Nanobody design against a chagasin-domain protein

The target was a proteinase inhibitor I42 chagasin domain-containing protein from unclassified Lentisphaerota.

Target sequence, possibly a single domain: MHSRLFFFILLFASGMIASAKDFSIRVQQEKDNITPGGDIPVRVLMEYPPEYQPCAWLLTAFQPDVPEEFLKALGLMEKLSRAARPEWRYVNFSTTWFPAAERAAKEKRITLRTTEKWPPGDYRIVLRILFRRKVSPSPGTDKYIGSPVSFTIE

Starting nanobody, numbered sequentially rather than by an antibody scheme: QVQLQESGGGLVQPGGSLRLSCAASGSDFDIILMGWYRQAPGKQREQVATIFNNGAPDYADSVKGRFTISRDNAKNTVYLQMNSLKPEDTAVYYCNALYDITPLGTEDSWGQGTQVTVSS

The two are predicted to dock like this:
């Protein structure tokens, strides 16, 4: 058990969201039920300050938010974070840089692609956007903003 | 906290090569992005090259074709192969590792920096 995690959660809940008020994403899905190997098209609507640009998107899976066999089927077990509680274990299993020419958009159409290896069941995948400063980008000023994408594979 | 150990800086002549290394340790967190940033005297720190944990790189325009970033996830180590070095590449080079600490939060760690000097 890590008391540091509890303190971080309290600090995050107490006001850190207000300091990031100029960044948001909204994910819109046209469907939330697919057969094995299907795709989930999403529209990602983005708000961000003009000195920033969207640079990349990431997919994160938390262990309890995917079917039990998902991580094994995709060979992700060894990449799972080592958190003590299963509900805090996660893996970043997909990352993609936006082409430089596409880093001015306020909306992106992204397709979450699955394969036949994805087991049937309920999924909640967190889609995150990396925003970086256009001038003098730094990890300390980078912003990762996430929103869930939920669907079922029949 | 993630801790970083950098190596590989030094003095080289124009047209020479150097390879920087940065090893990360001390975290149960996924290190999603690693990379190199540099700061020359009197200038702002700038990105040189960064690489996601899936091996996808991103480069500053000024180094494309000359520098190559690579990553060994088993060792949590990032490398920067710097070829065709120019006097303009002279700077302190800093390693950075970005990692998740919660579903909604990330944190980063910096190395102490290593000097690269390109001079005849």
């Amino acid at each position: 058990m890590h008391s540091r995690l509890f303190f971080f959660i309290l600090l995050f809940a107490s006001g850190m969201i207000a300091s990031a008020k100029d960044f948001s994403i909204r994910v819109q899905q046209e469907k939330d039920n697919i057969t094995p190997g299907g795709d989930i098209p999403v529209r990602v609507l983005m708000e961000y300050p003009p000195e920033y640009q969207p640079c990349a998107w990431l997919l994160t899976a938390f262990q309890p938010d995917v079917p039990e066999e998902f991580l094994k089927a995709l060979g992700l077990m060894e990449k799972l974070s080592r958190a003590a509680r299963p509900e805090w274990r996660y893996v970043n299993f997909s990352t993609t840089w936006f082409p430089a020419a596409e880093r001015a958009a306020k909306e992106k159409r992204i397709t979450l692609r699955t394969t036949e290896k994805w087991p049937p069941g309920d999924y909640r995948i967190v889609l995150r956007i990396l925003f970086r400063r256009k001038v003098s980008p730094s990890p300390g000023t980078d912003k990762y903003i996430g929103s869930p994408v939920s669907f079922t594979i029949e | 906290q993630v801790q970083l150990q950098e190596s590989g800086g030094g003095l080289v002549q124009p047209g020479g090569s150097l390879r920087l290394s940065c090893a990360a340790s001390g975290s149960d967190f996924d290190i999603i992005l690693m990379g190199w940033y540099r700061q020359a005297p009197g200038k702002q720190r700038e990105q040189v090259a960064t690489i996601f944990n899936n091996g996808a790189p991103d480069y500053a325009d000024s180094v494309k074709g000359r520098f190559t970033i690579s990553r060994d996830n088993a060792k949590n180590t990032v490398y920067l192969q710097m070829n065709s070095l120019k006097p303009e590449d002279t700077a302190v080079y800093y390693c950075n590792a970005l990692y998740d600490i919660t579903p909604l939060g990330t944190e980063d760690s910096w190395g102490q920096g290593t000097q690269v000097t390109v001079s005849s």

All structures and binding effects described here were computed, and none was measured.

1. The first candidate combined L33H in CDR1 with D58N in CDR2. Relative to the working design (the best so far, initially the starting sequence), it was predicted to bind far worse. Binder L33 and D58 had both rested against target W97, and D58 had formed a salt bridge with target R103. The candidate could not be placed reliably, so its contacts were unknown. A more polar neighbour for the tryptophan or the missing charge could explain the loss.

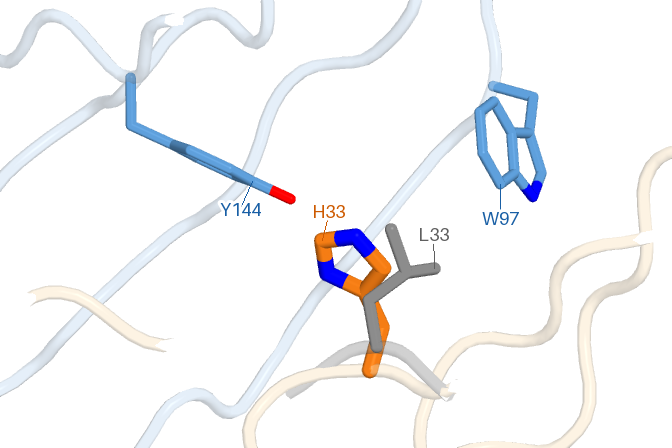
L33H overlaid on the earlier pose near target W97 and Y144, with the old side chain gray, the new one orange and target residues blue. Only one of the repeated predictions is pictured each time, with dashes for its possible hydrogen bonds; the text follows the consensus of the predictions, so the two can differ.

2. With F52N and D58S, both in CDR2, the binder appeared in the model to bind much less tightly. Binder F52 had lain against target A56, L58, T95 and W97, a largely nonpolar patch that asparagine would cover poorly. Serine at 58 could not preserve the salt bridge to target R103. No dependable pose emerged, and either edit could have been responsible.

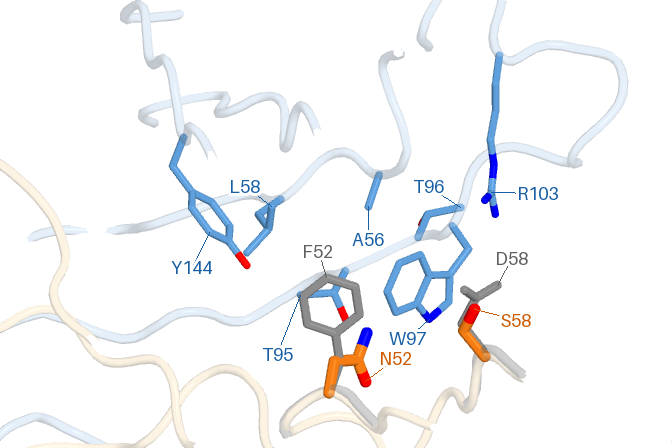
F52N and D58S overlaid on the earlier pose, with target residues including L58, T95, W97 and R103.

3. With I101W and D108I in CDR3, the predicted hold on the target loosened sharply. Binder I101 had made no persistent contact, while D108 had leaned on target P139. Isoleucine might seem a reasonable partner for proline, but the candidate had no trustworthy pose, and the old contacts did not explain why.

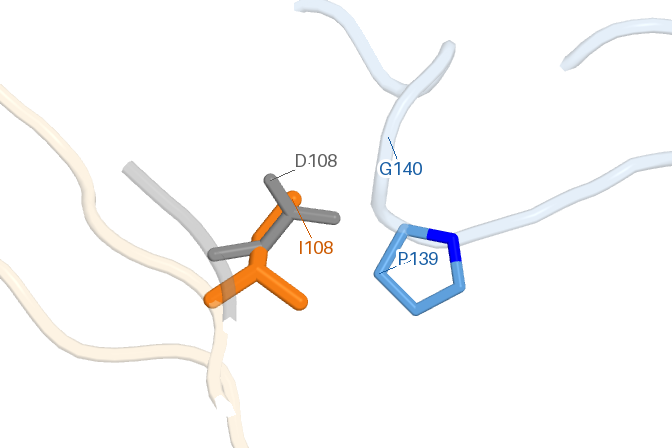
D108I beside target P139 and G140.

4. Relative to the working design, A56W in CDR2 with L98I in CDR3 was expected to bind far worse. The backbone of binder A56 had hydrogen-bonded to target W97, and binder L98 had packed against target Y144. A bulky indole might have crowded the backbone contact, or isoleucine's earlier branch might have altered the packing. The pose was too uncertain to tell.

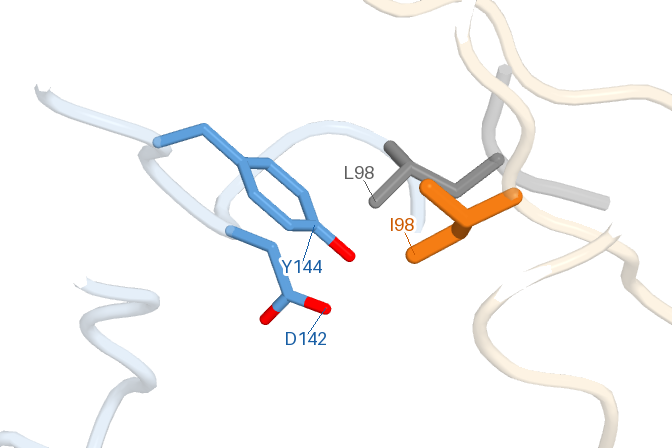
L98I beside target D142 and Y144.

5. With D28L and F29L in CDR1, the modelled binder appeared to bind less tightly. Binder D28 had sat against target R82, a natural neighbour for an acid, whereas F29 had no stable target contact. The phenylalanine may have supported its own loop, but with two edits and no reliable pose the cause remained open.

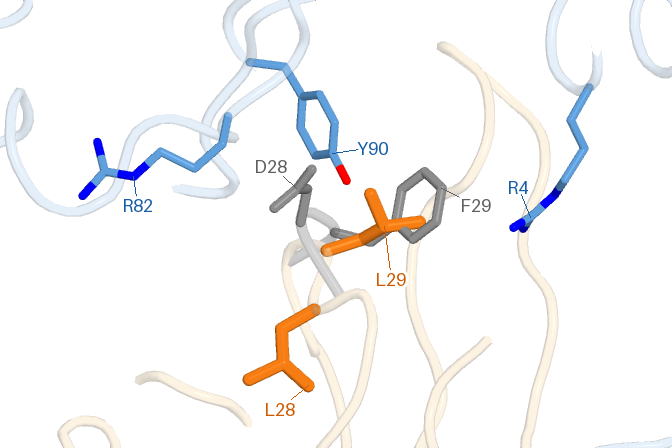
D28L and F29L overlaid on the earlier pose, with target R4, R82 and Y90.

6. With P57F in CDR2 and D108T in CDR3, the computed hold loosened greatly. Binder P57 had only grazed target W97, and D108 had contacted target P139. The candidate's placement was uncertain. Proline restricts the backbone, so replacing it could have disturbed its neighbours, binder A56 and D58, which both engaged W97. The edit at 108 could equally have mattered.

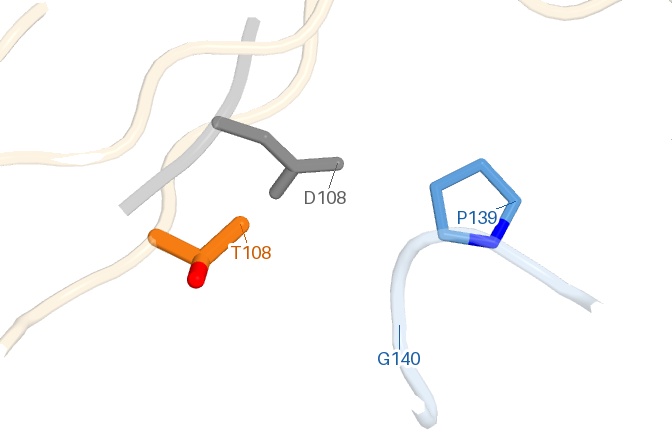
D108T beside target P139 and G140.

7. Relative to the working design, D30N alone, in CDR1, was predicted to bind worse. Binder D30 had hydrogen-bonded to target N92, and the candidate had no convincing pose. Asparagine is about the size of aspartate but trades a charged acceptor oxygen for a neutral donor group. This isolated edit therefore suggested that the carboxylate itself was useful.

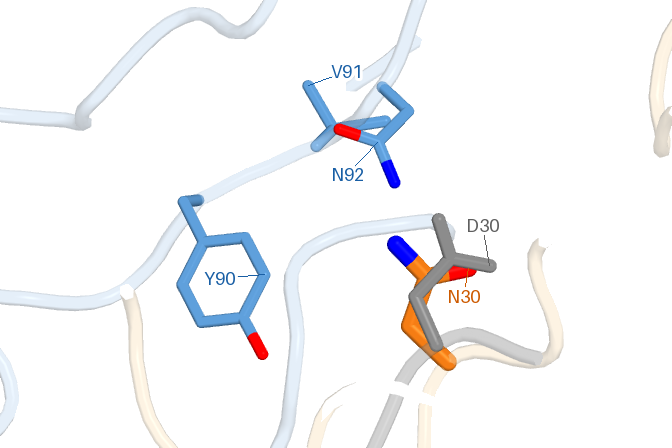
D30N beside target Y90, V91 and N92.

8. With F29M in CDR1 and N53R in CDR2, the binder appeared to bind less tightly in the prediction. Binder F29 had no lasting target contact, and N53 had just brushed target N92 and T95. No reliable pose was found. A long, positive arginine may have fitted badly there, although both candidates that replaced F29 had now lost ground.

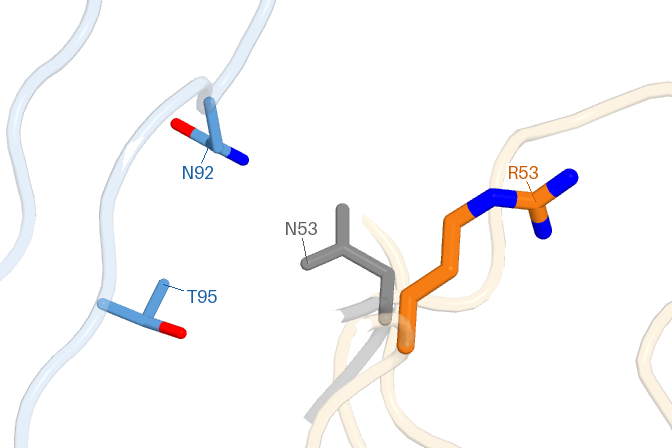
N53R beside target N92 and T95.

9. With F52L alone, in CDR2, the predicted hold tightened greatly, and this candidate became the working design. Phenylalanine had contacted target A56, L58, T95 and W97, whereas leucine settled on the strand residues T95, T96 and W97. Elsewhere, binder I32 gained packing on target L58, binder Y37 on target P137 and binder L98 on target L130, while binder N54 lost a hydrogen bond to T95. A smaller side chain that was still hydrophobic, unlike the earlier asparagine, apparently let the surrounding surfaces fit more closely.

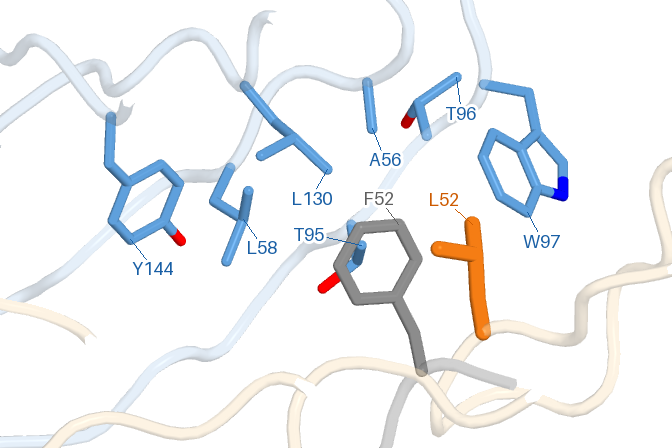
F52L among target residues including L58, T95, T96 and W97.

10. Relative to the new working design, P57F in CDR2 with D108H in CDR3 was expected to bind far worse. Binder P57 now had a backbone hydrogen bond to target W97, which F57 reduced to a glancing contact. Binder D108 had hydrogen-bonded to the backbone of target G140, despite lying near the like-charged target D142, whereas H108 only packed on P139 and G140. Binder Y37 shifted from target P137 to P139, and binder L98 left target L130. These losses seemed to outweigh the removal of the like charge and new contacts such as a hydrogen bond from binder Q47 to target R132.

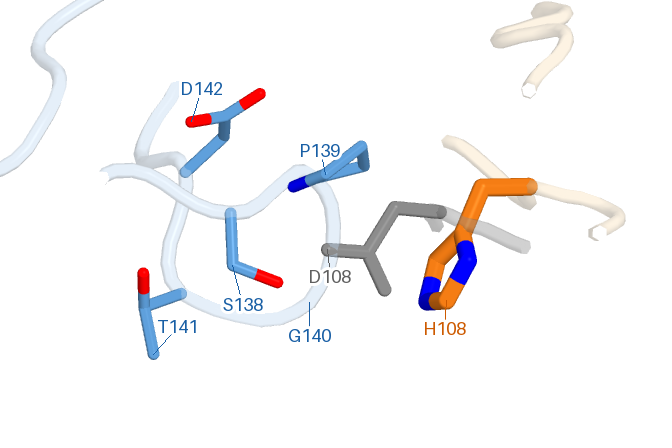
D108H beside the target loop from S138 to D142.

11. With L33I in CDR1 and G105R in CDR3, the modelled binder appeared to bind more tightly, and both edits were carried forward. Binder L33 had by now only skimmed target W97 and L130, whereas I33 packed against W97. Neither glycine nor arginine at 105 made steady target contact, and binder D108 lost its packing on target P139. A better nonpolar fit to the tryptophan was a plausible explanation, but an indirect effect of R105 could not be excluded.

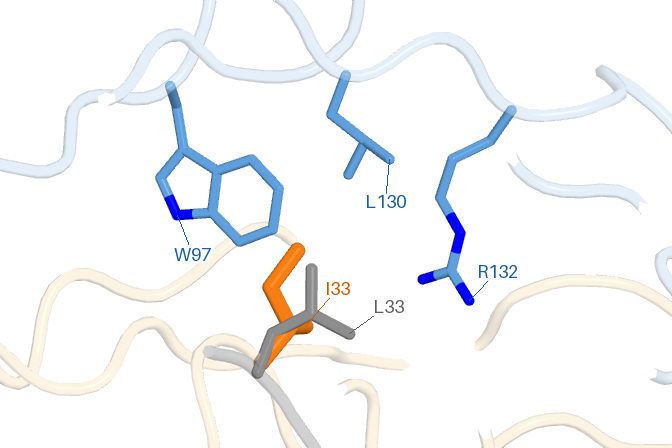
L33I beside target W97, L130 and R132.

12. With D28N in CDR1 and L104E in CDR3, the computed hold was essentially unchanged, and the working design stayed as it was. Binder D28 had formed a salt bridge with target R82, and binder L104 had packed on target I17. Neither replacement kept a steady contact. Both interactions therefore looked dispensable, unless the edits had offsetting effects.

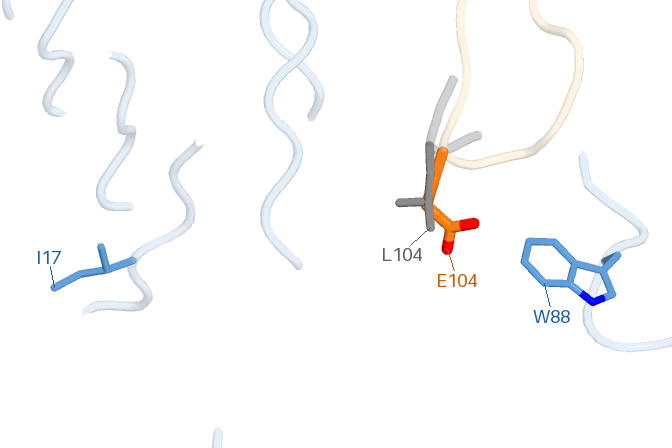
L104E with target I17 and W88.

13. Relative to the working design, P57R in CDR2 with D108Y in CDR3 was predicted to bind far worse. Arginine at 57, like proline, hardly reached target W97. Tyrosine at 108 lay against target P139 and G140 but gave up the hydrogen bond to the G140 backbone. Binder N96 also lost its hydrogen bond to target R132, and binder Q44 and L98 lost packing on target V135 and D142, respectively. Every replacement of D108 had fared badly, suggesting that aspartate suited this loop, although each had come with a second edit.

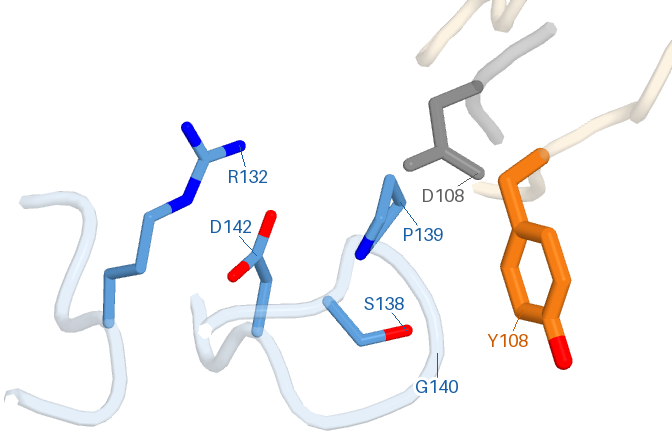
D108Y with target R132, S138, P139, G140 and D142.

14. With P103D and L104Q in CDR3, the binder appeared in the model to bind more tightly, and this became the working design. Binder D103 kept proline's packing on target F62 and Y90, reached A83 and hydrogen-bonded to the backbone of A84. Its own backbone bonded to target Y90 and R128. Binder Q104 lay on target A84 instead of I17, and binder T102 gained contact with A83 and A84. The costs included binder D28's salt bridge to target R82 and binder N53's hydrogen bond to target T95. Replacing the rigid proline may have let CDR3 settle against the target loop, though the two edits were not separated.

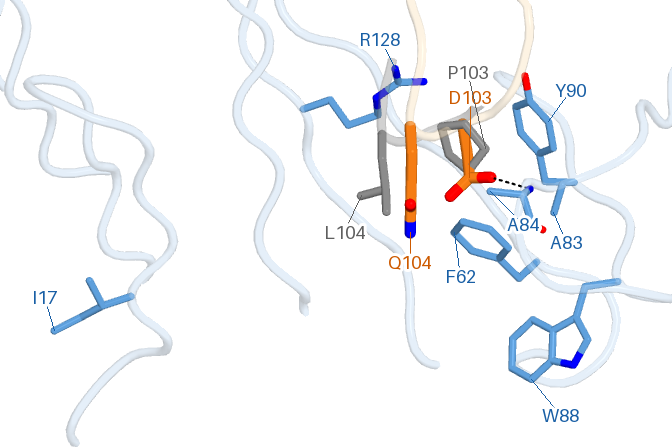
P103D and L104Q with target residues including F62, A83, A84, Y90 and R128.

15. With T50N in CDR2 and T106D in CDR3, the predicted hold loosened markedly. Asparagine at 50 still lay against target W97, as threonine had. Binder T106 had packed on target Y144, but aspartate made no stable contact. Binder T102 moved from target A83 and A84 to Y90, and binder D103 left target F62. A charge beside the tyrosine ring may have unsettled CDR3, although the edit at 50 could have contributed.

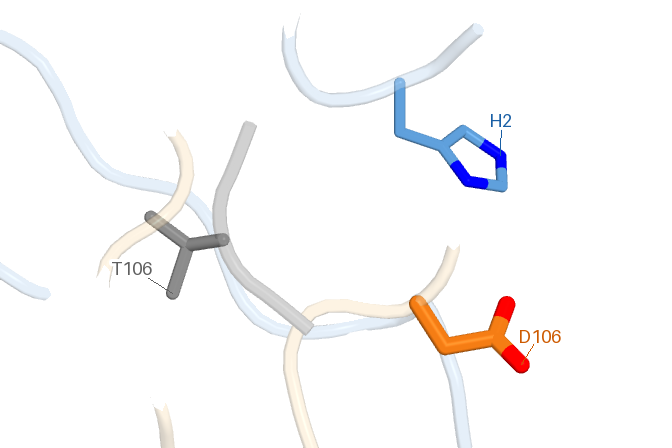
T106D, with the old binder overlaid on the new pose and target H2 drawn.

16. Relative to the working design, N53S in CDR2 with D103P in CDR3 was expected to bind worse. Serine lost binder N53's faint contact with target T95. The restored proline kept packing on target F62 and Y90 and a backbone bond to R128, but lost the hydrogen bonds to A84 and Y90. Binder residues 102 to 104 all let go of the target loop at A83 and A84. Since Q104 was still present, this supported a role for D103, with N53S as a remaining confounder.

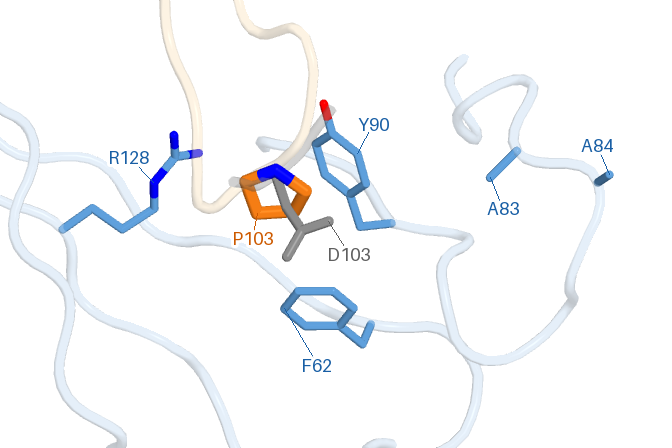
D103P with target F62, A83, A84, Y90 and R128.

17. With I32T in CDR1 and D100N in CDR3, the modelled binder appeared to bind much less tightly. Threonine at 32 kept contact with target L58 and added a hydrogen bond to target N92. Binder D100 had hydrogen-bonded to target Y90 and N92 and formed a salt bridge with R128. Asparagine still bonded to Y90, through its backbone, and to R128, but lost the charge pairing and the bond to N92. Binder N96 also lost target R132, and binder W110 left target P137. The missing charge was a likely cause, though not an isolated one.

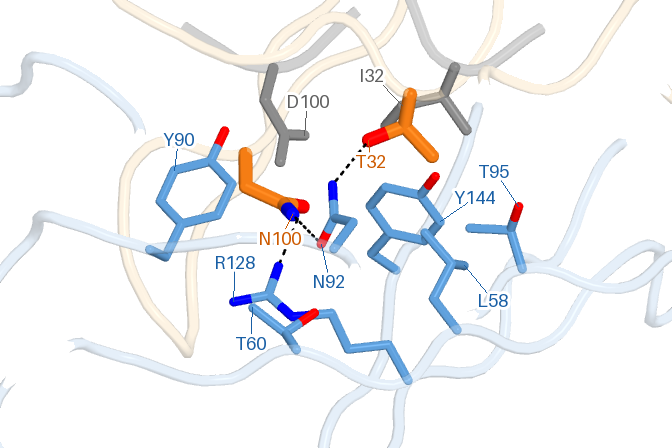
D100N and I32T with target residues including L58, Y90, N92 and R128.

The best design overall was candidate 14, carrying L33I, F52L, P103D, L104Q and G105R. It had a confidently modelled interface and was predicted to bind far better than the starting nanobody.

Final sequence: QVQLQESGGGLVQPGGSLRLSCAASGSDFDIIIMGWYRQAPGKQREQVATILNNGAPDYADSVKGRFTISRDNAKNTVYLQMNSLKPEDTAVYYCNALYDITDQRTEDSWGQGTQVTVSS

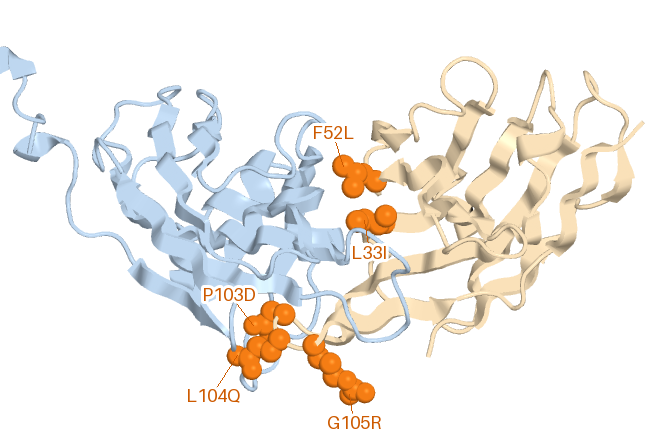
The whole final complex, with the target pale blue, the binder pale orange and side chains that differ from the start as orange spheres.

The predictions favored moderately sized hydrophobic side chains on the target's strands: binder I32 on target L58, binder I33 and L52 around target W97, and binder L98 on target L130. Leucine at 52 had the clearest support, having been tested alone. Binder T50 and the backbone of A56 also engaged W97, and binder T106 covered target Y144.

They also favored well-placed aspartates, with binder D58 facing target R103, binder D100 facing target R128, and binder D103 and D108 bonding to the backbones of target A84 and G140. On the framework side, binder Y37 and W110 provided aromatic packing on the target's P137 to P139 loop, while Y37 and CDR3's N96 hydrogen-bonded to target R132.

The predictions argued against neutralizing binder D30, D58, D100 or D108, putting polar residues at 33 or 52, placing bulk at 56 or an acid at 106, and replacing F29 or P57. Apart from D30N, these warnings came from paired edits, so they applied less certainly to any single position.